The target is a stress responsive A/B barrel domain-containing protein from Oscillatoriales, possibly just one domain of it. Its site combines a helical surface with neighbouring strands and loops, and the binder is a 64-residue minibinder.

Target sequence: MPKIPLTSLGGLLIVAAFKLGQMNPTVAIASNPEPPSPSEPPVHHIVLIKLQPDVTPEEIEQTIEDNRRLISAIPGVLEVSLGPKARDDREVHLKDYDLGLYVKLSNNADLDIYGPHPNHQEFLARNRSKIANIRVIDFYGE

Starting binder: MNLWEYKKKLFKEYQNGMSDKETAERLKRIIKEAEERGEKDLMKVDVDKMTIKEFVLYYKLNFA

The predicted pose of the binder on its target:
């Protein structure tokens, strides 16, 4: 099967033959390609960080760079973001934090790789003195 | 069991109501015993200079 790069075509389905094979009722079929894995959905890892009061903008920028460099390289990390509060002007907004950290993980089991990973531990070793408190949310999503 | 696995096991006890003080004391022991086995804590904390509050924050950060 030639592989067709579809990045510019917006997701054109290539496997019409499998759709037709799904319509065959009881014909014995040679071993199918491995079905799509019933993998767990991605996990969205969110940390609200309260900083120590003497943390400077330059120190915040270093933490953002550390997240980009260290955390993004951990196996199973699909996306990283770290930045200051965008809004807190609504009644329902959480207000007592300074930075939001977002990590998208490929599945739940990757949290067990993420936590002990040397890059995660180095990120914490370099940045923990800046941190006064954290709150964490982990939830499933596509 | 490695250092991370001991930290994770202790965290379940903490979630079940172990006090901050007892948690900090046990965590300090776990880290020191791991160092005796040649397994160093990658966060490089000085266990003898940290307050209970700092220790609990350090501990929570392992799972962030």

All structures and binding outcomes here come from computation, and none has been measured. Each round makes replacements in the reference, the best design so far, and is compared with it.

At the start, binder W4 in helix 1 rests on target G115 and P116. The binder's loop residues L42 and M43 cover target P118, Q121 and L124. Its helix 3 reaches the target from L124 to I134, and its terminal A64 makes a backbone hydrogen bond to target H120.

Q: What does L57->F do in binder helix 3?

A: The score is about level, so the reference stays. Leucine packs on target A132, while the larger ring also reaches I131 and N133. Binder M43, K44 and Y58 gain contacts with target R128, yet the added contact brings no predicted benefit.

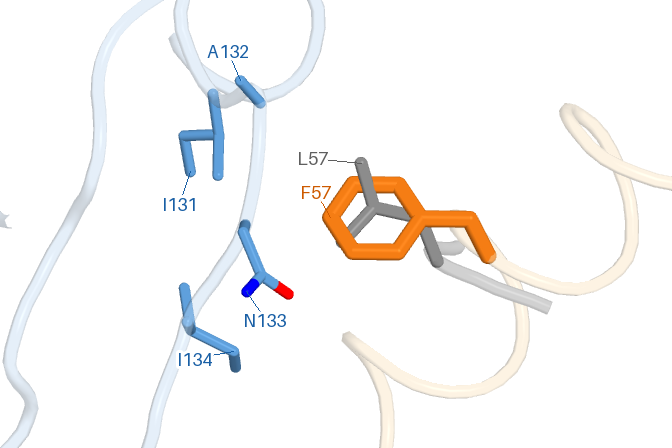
L57->F is shown by target I131, A132, N133 and I134, with the old side chain gray, the new one orange and target residues blue. Only one of the repeated predictions is pictured each time, with dashes for its possible hydrogen bonds; the description keeps to bonds found in a majority of the models.

Q: How does K8->E + L42->E + K60->Y + A64->G fare?

A: It underperforms in silico and is dropped, with no reliable pose to inspect. Binder L42 packs on target P118 and Q121 in the reference, and a charge may suit that spot poorly. Glycine may loosen the binder's end, while K8 and K60 have little contact to lose. No single replacement can be blamed.

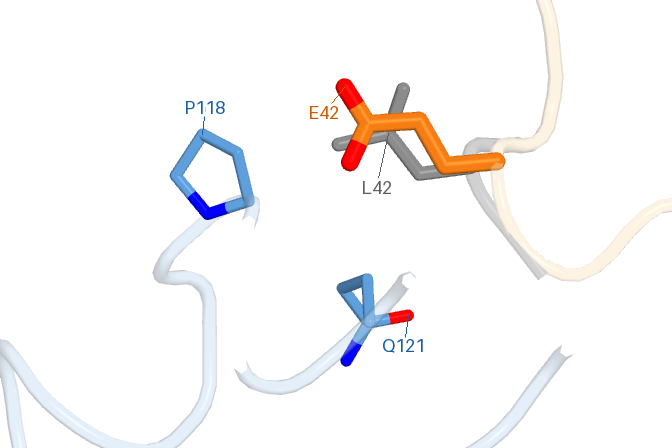
L42->E is shown beside target P118 and Q121.

Q: What comes of M43->Q + L57->K + N62->E + A64->L?

A: The variant is predicted to bind more tightly and becomes the reference. Binder Q43 hydrogen-bonds to target Q121 and R128, and K57 replaces packing on target A132 with a hydrogen bond to its backbone. Binder E62 bonds to target Q121, which asparagine only grazes.

Binder L64 keeps the backbone bond to target H120 and adds packing on F123, L124 and I134, a hydrophobic patch plausibly better filled by leucine than alanine. Binder W4 also gains a hydrogen bond to target D112. The credit belongs to the set.

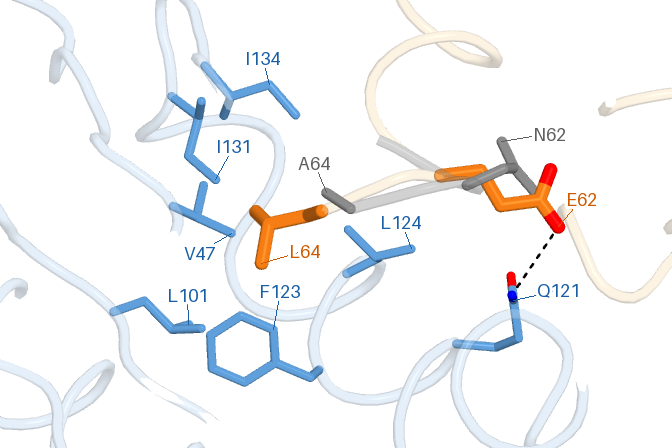
A64->L and N62->E are shown among target Q121, F123, L124 and I134.

Q: What happens with K57->I?

A: It is inferior by the score, so lysine stays. Isoleucine cannot donate a side-chain hydrogen bond to the backbone of target A132, and it only brushes I131 and A132. The bonds from binder W4 to target D112 and binder Y58 to target R128 also go. Lysine's reach and polar tip probably suit this exposed backbone.

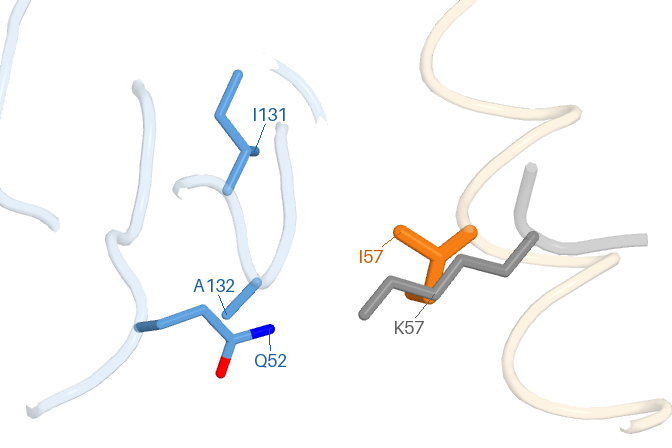
K57->I is shown near target Q52, I131 and A132.

Q: How does W4->Y in binder helix 1 compare?

A: Predicted binding is far weaker, and W4 is kept. Tryptophan packs on target D112, G115 and P116 and hydrogen-bonds to D112, whereas the tyrosine variant has no dependable pose. A broad double ring may cover this glycine and proline surface in a way a single ring cannot.

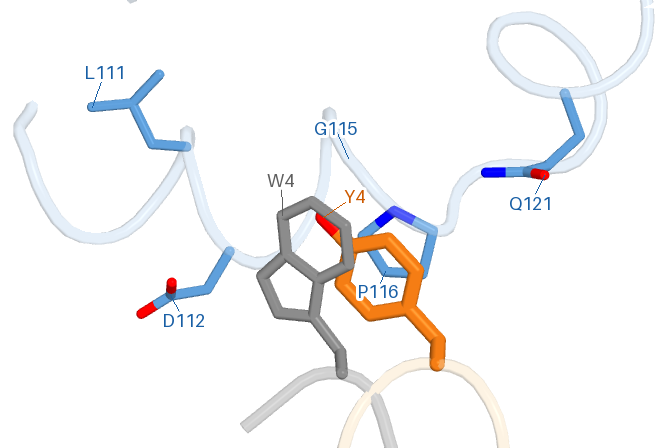
W4->Y is shown with target D112, G115 and P116.

Q: What is the effect of K8->Y, one turn along that helix?

A: It underperforms badly in silico and is discarded. Binder K8 forms a salt bridge with target D112, while tyrosine finds no lasting contact. Binder W4 loses its bond to D112 too, suggesting that the replacement unsettles this edge of the interface.

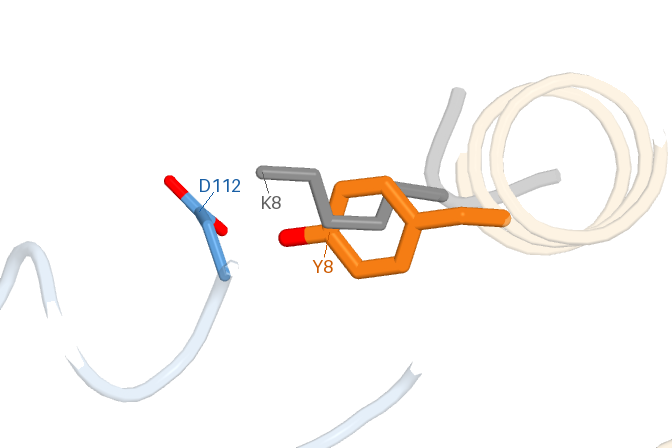
K8->Y is shown near target D112.

Q: How does W4->I + L42->I + K57->D + L64->V do?

A: By the score it is far inferior, and the reference holds. No trustworthy pose emerges. The binder loses its ring over target P116 and its hydrogen-bond donor to target A132, while branching changes the shape of positions 42 and 64. Any of these could contribute.

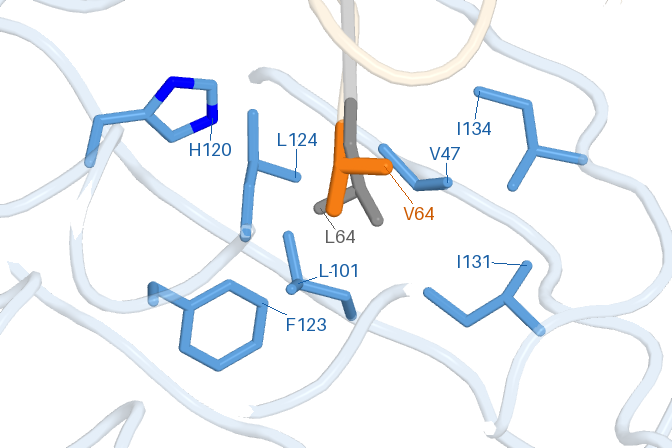
L64->V is shown among target H120, F123, L124 and I134.

Q: What follows from E5->V + K57->H + L61->D + L64->Q?

A: The design is predicted to bind much more weakly and is set aside, its placement uncertain. Valine removes a like charge near target D112, and histidine shortens binder position 57. Binder L61 and L64 normally pack on a patch including target I131, F123 and I134. Burying polar groups there is probably costly, though this round does not isolate that effect.

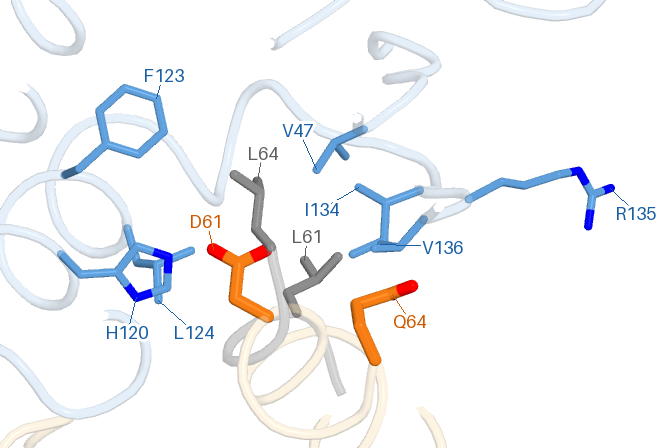
L64->Q and L61->D, laid onto the earlier pose, are shown with target F123, L124 and I134.

Q: Where does K8->R + L42->I + Y58->L + F63->L land?

A: It falls far below the reference in silico and is not kept. These replacements look mild, but leucine lacks the hydroxyl and ring that binder Y58 offers target R128. Arginine keeps the charge at binder position 8, and F63 has only faint target contacts. With no settled pose, the cause stays open.

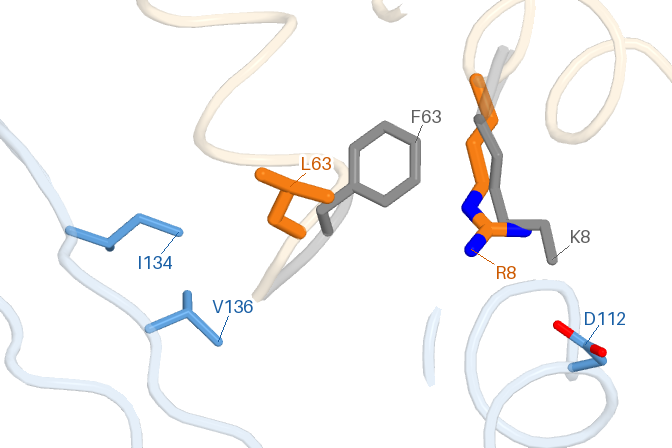
F63->L and K8->R are shown with target D112, I134 and V136.

Q: What about W4->H + K8->N + Y58->W + F63->I?

A: Much weaker binding is predicted, so the reference is unchanged. The binder's ring at position 4 shrinks, its charge facing target D112 disappears, and its ring beside target R128 grows. The model cannot place this variant with confidence, and the effects, including that of F63->I, cannot be separated.

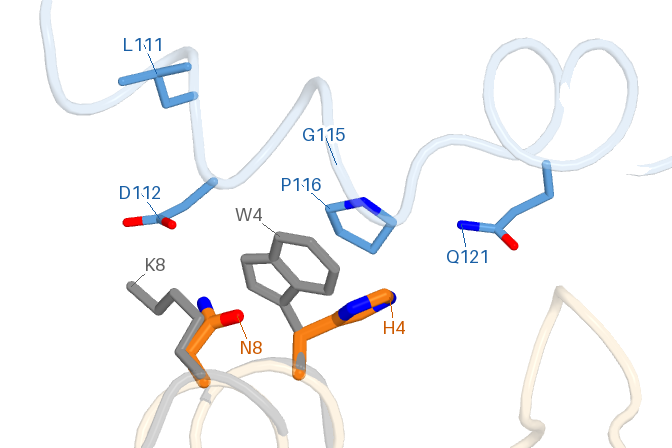
W4->H and K8->N, laid onto the earlier pose, are shown near target D112, G115 and P116.

Q: What does E62->Q do in binder helix 3?

A: It outperforms the reference in silico and takes its place. Glutamate bonds to target Q121 and packs on L124, while glutamine only skims them. Binder K57 gains a bond to the backbone of target R128, but binder W4 and K8 lose their polar links to target D112.

The contacts do not readily explain the gain, though a neutral amide may be cheaper to bury than a charge. The result also suggests that the lost salt bridge is not the whole story behind K8->Y.

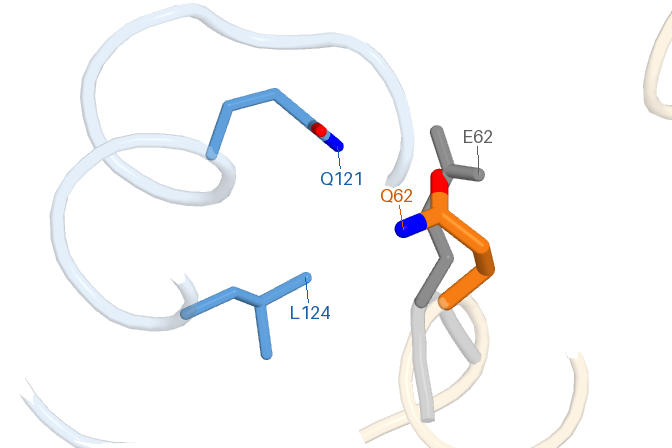
E62->Q is shown beside target Q121 and L124.

Q: How does Q43->M, restoring the starting loop residue, turn out?

A: It is superior by the score and becomes the reference. Methionine keeps the packing on target L124 but gives up glutamine's bonds to Q121 and R128. Those partners are now met by binder Q62 and the backbone of binder K44, respectively. A nonpolar side chain seems to suit L124 when other residues supply the hydrogen bonds.

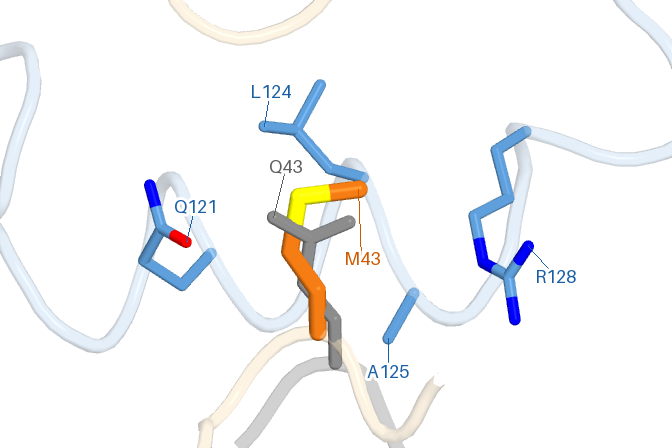
Q43->M is shown with target Q121, L124 and R128, with the old binder laid onto the new pose.

Q: What does K57->I do in this reference?

A: Predicted binding weakens sharply, and K57 remains. Lysine here bonds to the backbone of target R128 and I131, while isoleucine again makes only glancing contact with I131 and A132. Both comparisons point to the value of a donor at this position.

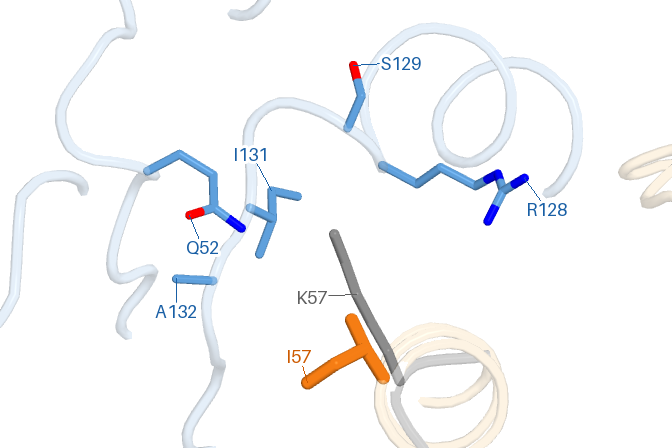
K57->I is shown with target R128, S129, I131 and A132.

Q: What results from W4->E?

A: The variant is greatly inferior by the score and is dropped. Tryptophan packs on target P116, but glutamate holds no steady contact and the pose shifts. Binder L42 slides from target P118 to P116, and binder K60 loses its bond to target N133. Even without its bond to target D112, W4 appears to hold the binder in position.

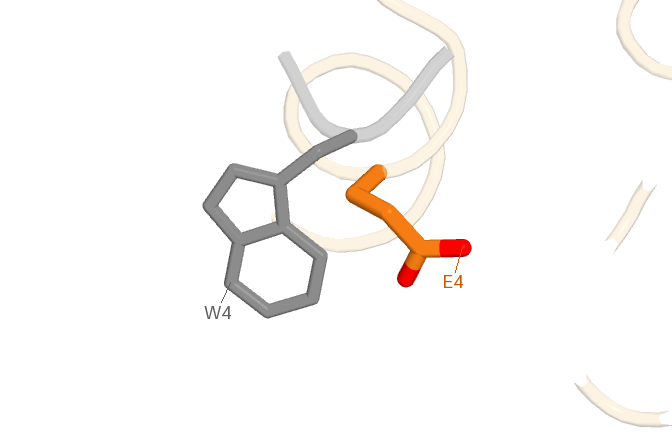
W4->E is shown with the old binder laid onto the new pose and no target residue near enough to draw.

Q: How does E54->L + K57->W + L61->W + F63->V perform?

A: It underperforms by a wide margin in silico and is not adopted. No convincing pose is found. Bulky rings replace the binder's lysine at the target backbone and its leucine against target I131 and I134, so crowding is plausible. Valine may also lose binder F63's packing on target L6, while E54 has no stable contact to give up.

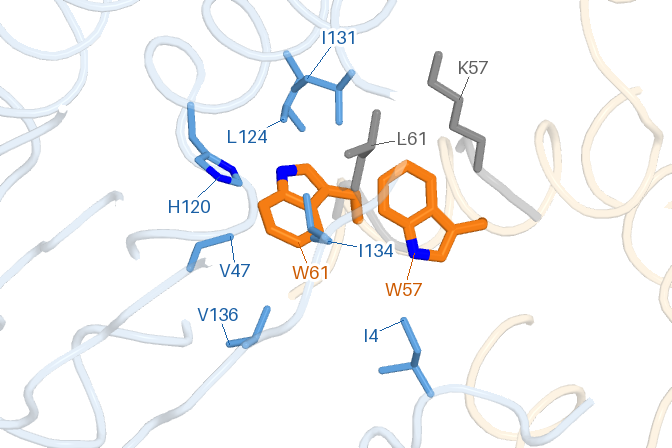
K57->W and L61->W, laid onto the earlier pose, are shown with target L124, I131 and I134.

Q: What happens with Q15->H + M43->H + Y59->M + L64->Y?

A: It is predicted to bind far more weakly, and the reference stands. In the reference, binder Q15 packs on target P5 and L6, binder Y59 bonds to the backbone of target I4, and binder M43 covers target L124. Methionine lacks Y59's hydroxyl, and tyrosine may overfill binder L64's pocket, but the variant's pose is too uncertain to tell.

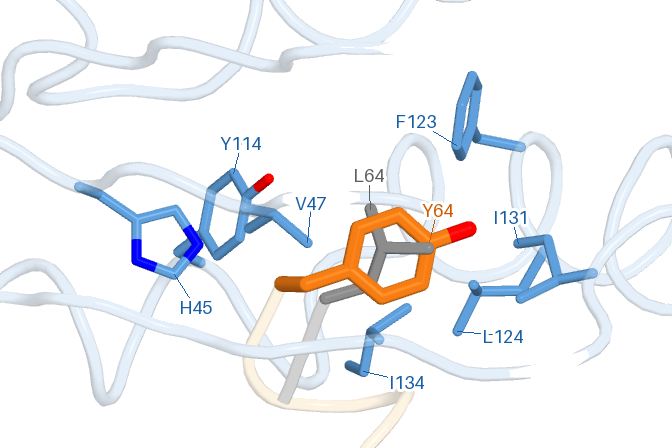
L64->Y is shown among target H45, Y114, F123, L124 and I134.

The best design overall is the one produced by Q43->M. It carries L57->K + N62->Q + A64->L relative to the start and is far superior to it by the score, with a confidently predicted interface.

Final binder: MNLWEYKKKLFKEYQNGMSDKETAERLKRIIKEAEERGEKDLMKVDVDKMTIKEFVKYYKLQFL

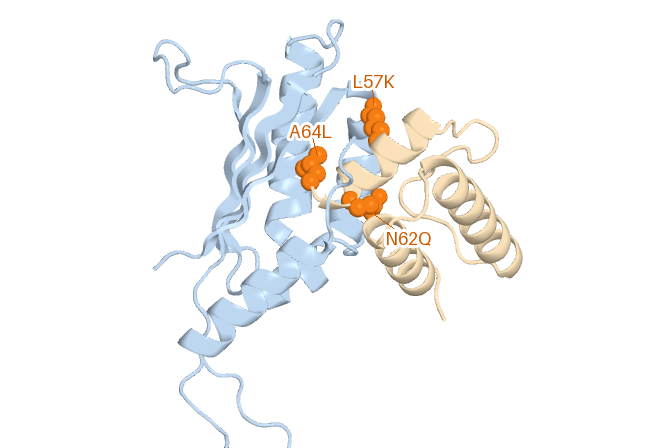
The whole final complex has the target in pale blue, the binder in pale orange and side chains that differ from the start as orange spheres.

For this target, the predictions favor a nonpolar centre: binder L42 on target P118, M43 on target L124, and L61 and L64 on the patch formed by target F123, L124, I131 and I134. The backbone of binder L64 also bonds to target H45, Y114 and H120. The support for these leucines comes from contacts and grouped replacements, so their individual importance is less certain.

Single replacements favor tryptophan at binder position 4 over target P116, lysine at 57 reaching the target backbone, neutral glutamine at 62 beside target Q121, methionine over glutamine at 43, and lysine over tyrosine at 8. Binder Y14, Q15, M18, Y59 and F63 extend the modelled interface along target K3 to L6.

The predictions argue against a smaller ring or an acid at binder position 4, isoleucine at 57 and, more tentatively, polar or oversized side chains at 61 and 64. They do not consistently reward extra contacts, and appear to favor side chains whose shape and polarity match the surface they face.